Interviewer: A phenylalanine on a strand, with polar loops nearby, stands out at this site on SsrA-binding protein from Actinomycetota. The target sequence is MAEQPHVPEIKVIATNRAARHNYVLSDTFEAGIVLRGSEVKALRESKVQIVDAFAQLSGGELWLHNLHVAPYSFSQSYSGHDPLRVRKLLLNRRELEKIRRKQLSDRLNIVPLRIYFKDGKAKVEIALAKGKTKGDRRQDIAKRDADRDARNAMGRALKYGG

The starting design, a helical minibinder, is DEAISRLISRVIRREFRKIDRAFREAVEAENPEDREAAIDRFYRRIAIASSRAVRKLRHRLNNDQMAELAKRLVRRRRRARRRLRRALRARQ

A model of the two together, with the target as the first chain:
Amino acid sequence: MAEQPHVPEIKVIATNRAARHNYVLSDTFEAGIVLRGSEVKALRESKVQIVDAFAQLSGGELWLHNLHVAPYSFSQSYSGHDPLRVRKLLLNRRELEKIRRKQLSDRLNIVPLRIYFKDGKAKVEIALAKGKTKGDRRQDIAKRDADRDARNAMGRALKYGG
Amino acid sequence: DEAISRLISRVIRREFRKIDRAFREAVEAENPEDREAAIDRFYRRIAIASSRAVRKLRHRLNNDQMAELAKRLVRRRRRARRRLRRALRARQ
């Protein structure tokens, strides 16, 4: 029997679950990320927090800020390792230009959605993001309240019926 | 603009105020084990202060203002770390 074609091995390390609550999301990109060896080890052990991270264009490159990667050893703590150090994201020229153009046009933020290993290499999925307006938040809150009210009414009906 | 710049400065100052105690503990520690633990706490407090500032501000700032916040936080963390290294070197 012939072997199956290669399928990329993907292991998700962290997901930014708050992103859709905080932003209107659009275009997404898969970026590489420049990490030190100790940081790769920490990522493999899920010692990372992505929720407060954001990316910024600077000097024609894309930089990830506030990705928290825990210091892994005593020597890193003693040497003053910065768990929030700024890390370079790796995208091709076409992708960087698209992000630059859309950011200038719409003044979009750039937020990470996931960090994962793909065939052993660390990747970050990023999205163009617009902060929600007061109206957007009010709409989202009303929808959640309506959904909760419907579930509570269903729950009461099941309880009394049951 | 100037109101937003003042807001950013106020939040950063408030969040980074908490590192002063950890700084003193690291500088004043007498034995190596206590000093090591205090240095670790100081660096953790810098990261916490930076993350809290982002969390408090990110939904109130547009992209240009986020870029300004990012620059200030990098500079603030770098300054705090340099301050400790200089103080520890002076003890030698």
């Amino acid at each position: 029997m012939a072997e199956q074609p290669h399928v990329p091995e993907i292991k998700v390390i962290a997901t930014n679950r708050a992103a859709r609550h905080n932003y209107v999301l659009s275009d997404t990109f898969e970026a590489g990320i420049v990490l030190r060896g100790s940081e790769v080890k920490a990522l493999r052990e899920s010692k990372v927090q992505i929720v407060d991270a954001f990316a910024q264009l600077s000097g024609g490159e894309l930089w990830l800020h506030n990705l928290h990667v825990a210091p892994y050893s005593f020597s890193q703590s003693y040497s003053g390792h910065d768990p929030l150090r700024v890390r370079k994201l790796l995208l091709n020229r076409r992708e960087l230009e698209k992000i630059r153009r859309k950011q200038l046009s719409d003044r979009l933020n750039i937020v990470p959605l996931r960090i994962y290993f793909k065939d052993g290499k660390a990747k970050v999925e990023i999205a163009l993001a617009k902060g929600k307006t007061k109206g957007d938040r009010r709409q989202d809150i009303a929808k959640r309240d309506a959904d909760r009210d419907a579930r509570n009414a269903m729950g009461r009906a099941l309880k009394y019926g049951g | 603009d100037e109101a937003i710049s003042r807001l950013i400065s106020r939040v950063i100052r408030r969040e980074f105020r908490k590192i002063d105690r950890a700084f003193r503990e690291a500088v004043e520690a007498e034995n190596p084990e206590d000093r090591e633990a205090a240095i670790d706490r100081f660096y953790r407090r810098i990261a916490i202060a930076s993350s809290r500032a982002v969390r408090k501000l990110r939904h109130r700032l547009n992209n240009d203002q986020m870029a300004e916040l990012a620059k200030r936080l990098v500079r603030r963390r770098r300054r705090a770390r340099r301050r400790l290294r200089r103080a520890l070197r002076a003890r030698q």

What does that phenylalanine touch?

Designer: Target Phe54 meets binder Val54, Met66 and Ala70. All the structures and outcomes we discuss are computed, not measured.

Interviewer: What does Y43Q do in the binder's second helix?

Designer: It is predicted to impair binding. Tyrosine rests against target Gly80, whereas glutamine hydrogen-bonds to the backbone of target Ser77. A broad ring may suit this loop better than a flexible amide. The starting design remains the incumbent.

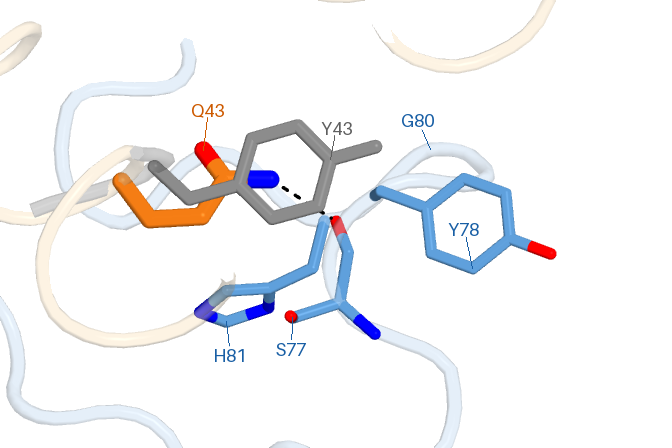
Y43Q near target Ser77, Tyr78, Gly80 and His81, with the old side chain gray, the new one orange and target residues blue. Only one of the repeated predictions is pictured each time, with dashes for its possible hydrogen bonds; the discussion ignores those that don't recur across predictions.

Interviewer: And E36Y with R77Y?

Designer: That variant scores far below the incumbent. Binder Tyr36 gains packing against target Phe74 and Ser75. In the third helix, Arg77 had a salt bridge to target Asp82 and both packed against target Leu84 and hydrogen-bonded to its backbone. Tyr77 only touches and hydrogen-bonds to Asp82. Losing arginine's charge and reach could be costly, but two residues change and the pose shifts.

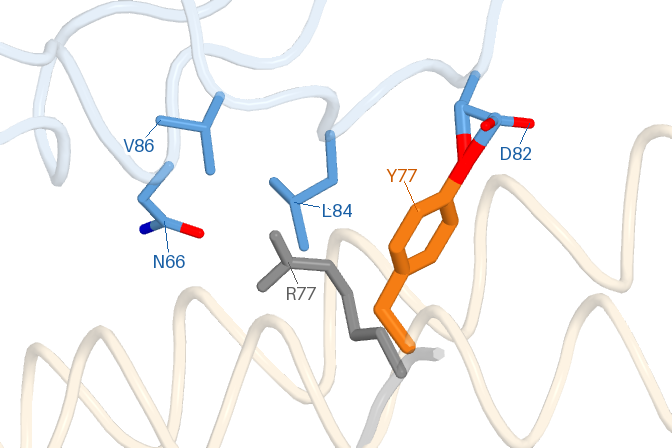
R77Y beside target Asn66, Asp82, Leu84 and Val86.

Interviewer: What about N62D and N63P, where the loop enters the third helix?

Designer: The pair is predicted to bind better and becomes the incumbent. Asp62 turns a faint contact with target Arg107 into a salt bridge. Pro63 gives up a hydrogen bond to target Gln103 but lies against Gln103, Arg107 and Leu108. Aspartate can cap a helix and proline fits its first turn, so either might contribute.

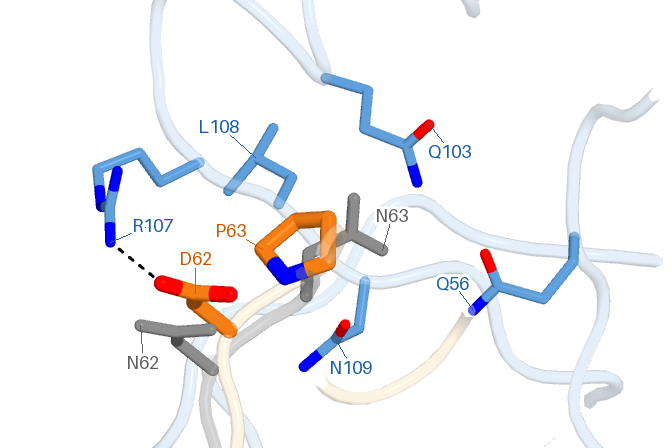
N62D and N63P with target Gln103, Arg107, Leu108 and Asn109.

Interviewer: How do Y43M and L61Y fare?

Designer: The calculation disfavors them. Binder Met43 finds no lasting contact where tyrosine met target Gly80, while Tyr61 keeps leucine's backbone hydrogen bond to target Asn109. That suggests the missing ring at 43, without clearing the other substitution.

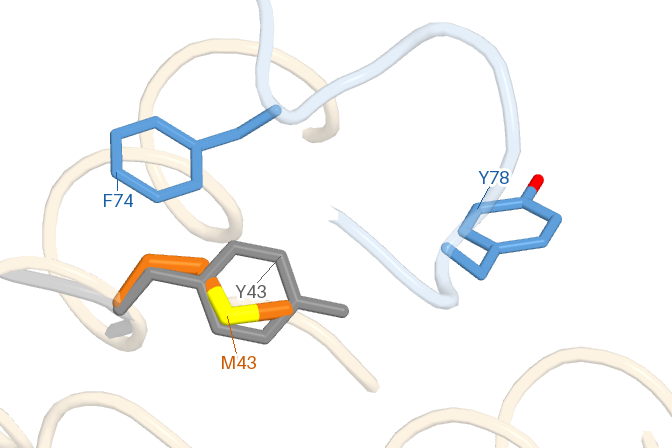
Y43M near target Phe74 and Tyr78, with the old binder laid onto the new pose.

Interviewer: Take S51V with A70S.

Designer: Predicted binding is reduced. Binder Val51 adds target Leu84 to serine's contact with Asp52. Ser70 hydrogen-bonds to target His65 but loses alanine's contact with Phe54. The pose moves, and binder Arg58 loses its salt bridge to Asp52. A hydroxyl may suit the aromatic patch poorly, though neither substitution is isolated.

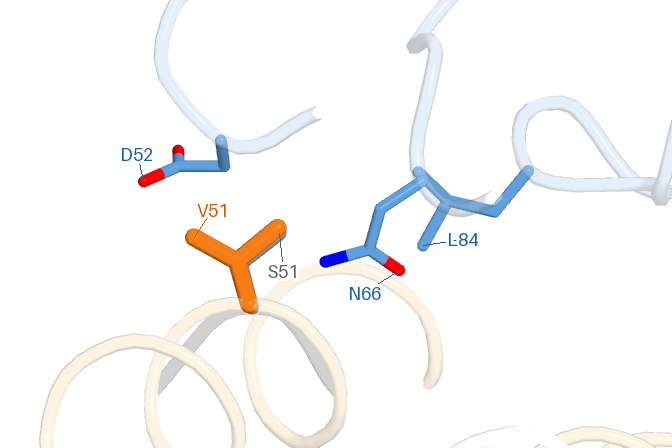
S51V beside target Asp52, Asn66 and Leu84, with the old binder superimposed on the new pose.

Interviewer: And R55Y alone?

Designer: It is predicted to bind worse. Binder Arg55 forms a salt bridge with target Asp52, which tyrosine only grazes. The extra packing gained by binder Val54 apparently cannot replace that charge pair.

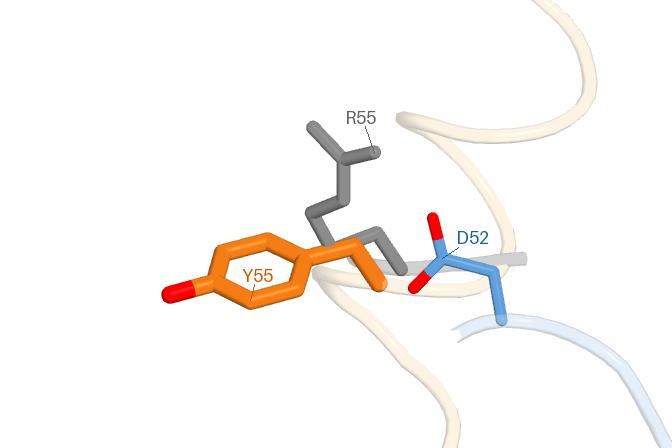
R55Y next to target Asp52.

Interviewer: What happens with R58A, a turn further along?

Designer: Predicted binding is essentially unchanged, so the incumbent stays. Alanine loses both the salt bridge to target Asp52 and a hydrogen bond to the backbone of target Val51. Binder Val54 and Arg55 now pack against Asp52, perhaps compensating. Two arginines pairing with the same acid need not matter equally.

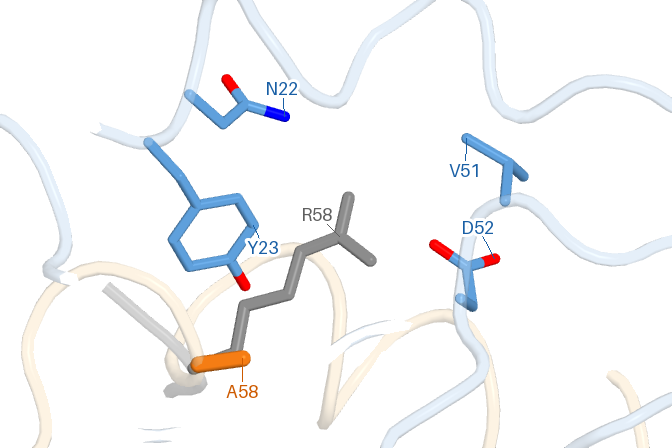
R58A with target Asn22, Tyr23, Val51 and Asp52.

Interviewer: How about Y43K with R55K?

Designer: This variant scores below the incumbent. Binder Lys43 only brushes the target loop that tyrosine rested on. Lys55 keeps the positive charge but loses the salt bridge to target Asp52, possibly because it is shorter than arginine. Either loss could account for the result.

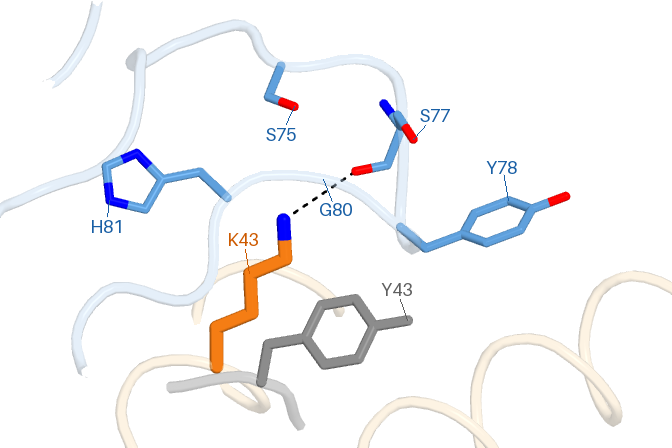
Y43K near target Ser77, Tyr78, Gly80 and His81.

Interviewer: What do P63S and A67V give?

Designer: The calculation strongly disfavors them. Binder Ser63 trades proline's packing for hydrogen bonds to target Arg107 and Asn109, and Val67 presses on target Gln56, which alanine hardly reached. Lost packing at 63 may hurt, as may a branched side chain in the helix at 67.

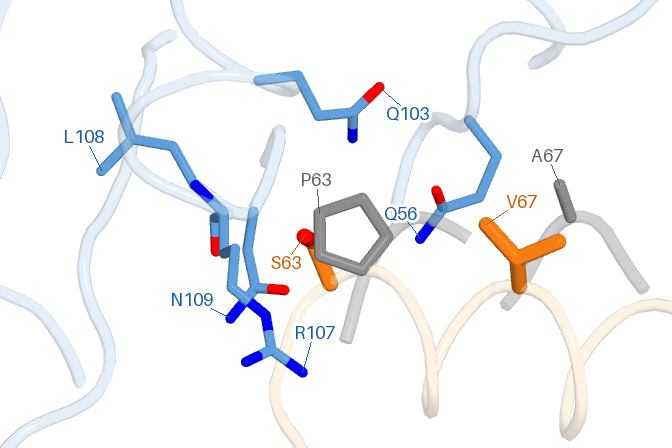
P63S and A67V with target Gln56, Gln103, Arg107, Leu108 and Asn109.

Interviewer: And A47E with P63R?

Designer: They are predicted to bind far worse. Binder Glu47 keeps alanine's contact with target Leu84 and adds Pro83 and a hydrogen bond to His68. Arg63 loses target Leu108 and brings positive charge beside target Arg107. Both put a charge next to a nonpolar side chain, a plausible cost despite the added contacts.

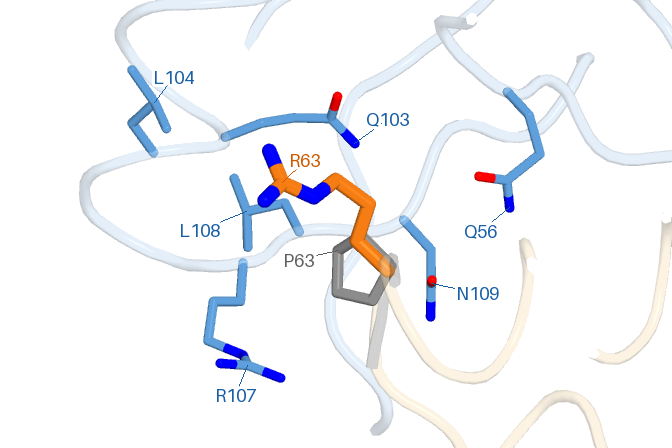
P63R near target Gln103, Arg107 and Leu108, with the old binder laid onto the new pose.

Interviewer: What does H59L do, at the end of the second helix?

Designer: It is predicted to improve binding and joins Asp62 and Pro63 in the incumbent. Leucine lies against target Asn22 and Tyr23 just as histidine did, and binder Ser50 gains a backbone hydrogen bond to target Asn66. A nonpolar side chain may cover the tyrosine ring at a lower cost in displaced water.

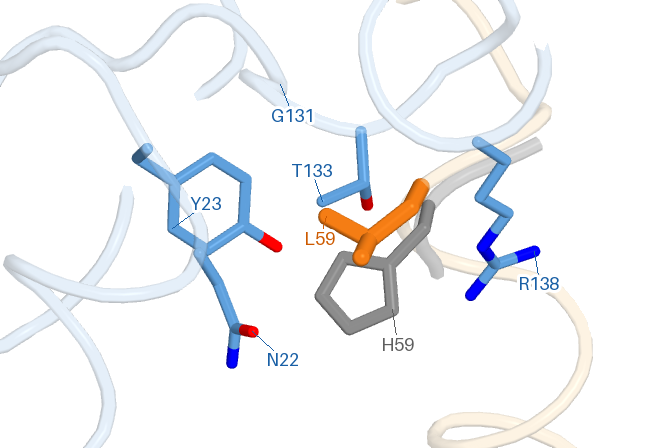
H59L beside target Asn22 and Tyr23.

Interviewer: What about E36A with P63N?

Designer: The variant scores about level with the incumbent and is not kept. Binder position 36 had little contact to lose. Asn63 packs against target Gln103, Arg107 and Leu108, as proline does, and adds hydrogen bonds. So proline looks replaceable, perhaps provided that this packing survives, as it did not fully with serine or arginine.

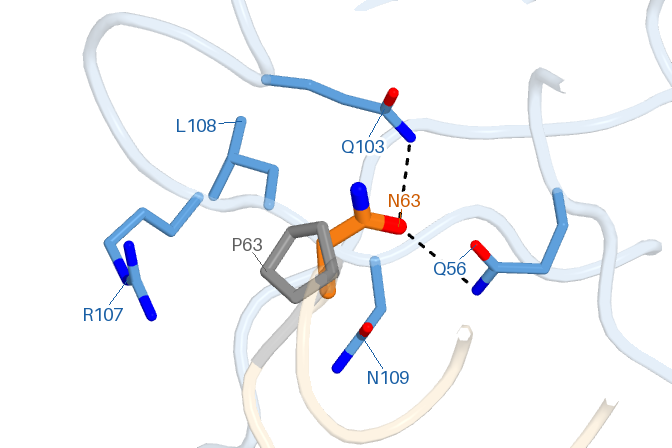
P63N with target Gln56, Gln103, Arg107, Leu108 and Asn109.

Interviewer: And D62N?

Designer: Predicted binding hardly changes, and Asp62 stays. The salt bridge to target Arg107 disappears, so it seems dispensable here. Either half of the earlier N62D and N63P pair can apparently be reversed, leaving the source of that gain unresolved.

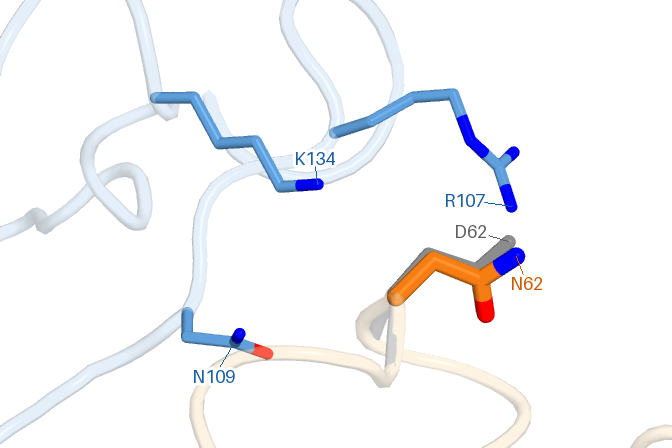
D62N near target Arg107, Asn109 and Lys134.

Interviewer: How do R58K and A67S compare?

Designer: The calculation shows no clear preference, so the incumbent stands. Binder Lys58 reproduces arginine's bonds to target Val51 and Asp52, and Ser67, like alanine, scarcely reaches target Gln56. This fits the tolerance already seen at 58.

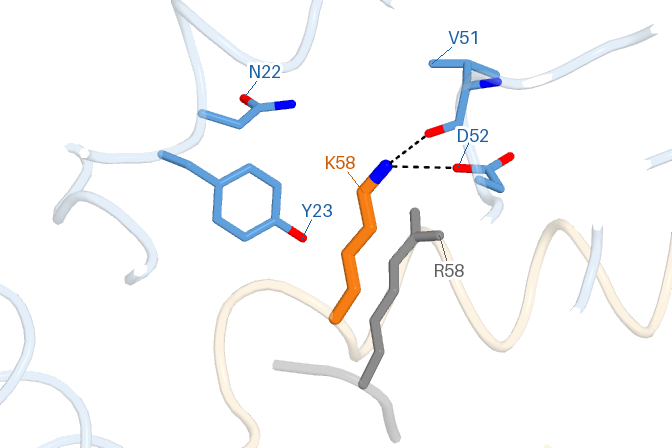
R58K beside target Asn22, Tyr23, Val51 and Asp52.

Interviewer: What does L61Q do in the binder's loop?

Designer: It scores below the incumbent. Glutamine touches target Gly131 and hydrogen-bonds to its backbone, but the binder's backbone bond to target Asn109 is lost. Leucine may hold the loop in a more suitable shape, though the contacts do not establish that.

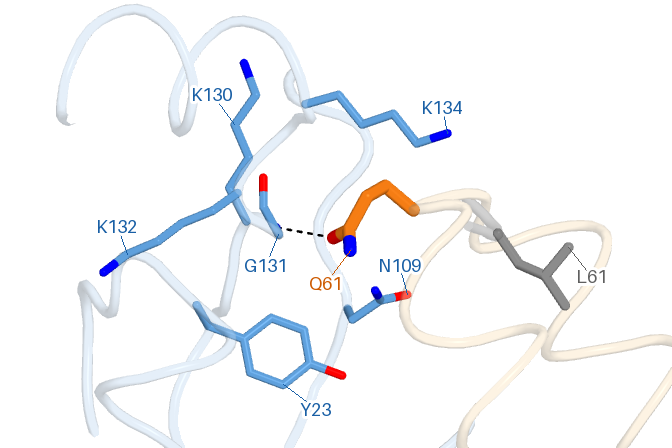
L61Q with target Tyr23, Asn109 and Gly131.

Interviewer: And S51E with R77N?

Designer: Predicted binding is reduced. Binder Glu51 hydrogen-bonds to target His68 but puts a negative charge close to target Asp52. Asn77 hydrogen-bonds to target Asp82, giving up the salt bridge and the hold on Leu84. Repulsion and lost reach are both reasonable explanations.

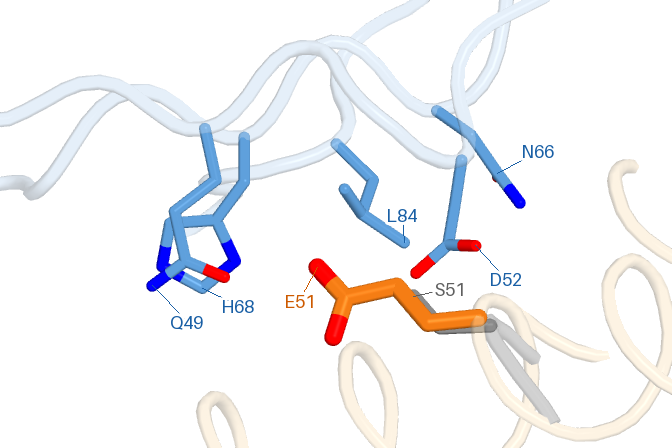
S51E near target Asp52, Asn66, His68 and Leu84.

Interviewer: Which design comes out best overall?

Designer: The one carrying H59L, N62D and N63P, which is predicted to bind better than the start and has a confidently modelled interface. Its sequence is DEAISRLISRVIRREFRKIDRAFREAVEAENPEDREAAIDRFYRRIAIASSRAVRKLRLRLDPDQMAELAKRLVRRRRRARRRLRRALRARQ

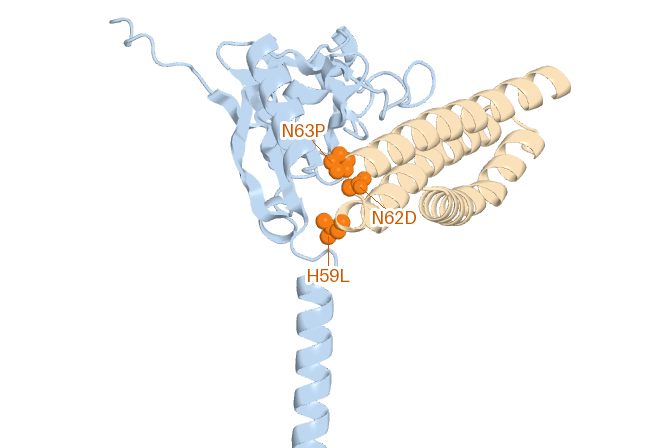
The final complex, with the target pale blue, the binder pale orange and side chains that differ from the start as orange spheres.

Interviewer: What does this target want from a binder?

Designer: The predictions favor leucine at binder position 59 against target Tyr23, arginine at 55 for target Asp52, and leucine at 61, its backbone bonded to target Asn109. They favor tyrosine at 43, which meets target Tyr78 in the final model. Binder Val54, Met66 and Ala70 cover target Phe54, although their individual contributions are untested.

From paired substitutions, they more tentatively favor arginine at 77 spanning target Asp82 and Leu84, small residues at 47, 51 and 67, and proline or asparagine at 63 against target Gln103, Arg107 and Leu108. Positions 58 and 62 look tolerant. They suggest avoiding like charges beside target Asp52 or Arg107, and avoiding hydrogen bonds gained at the expense of existing packing.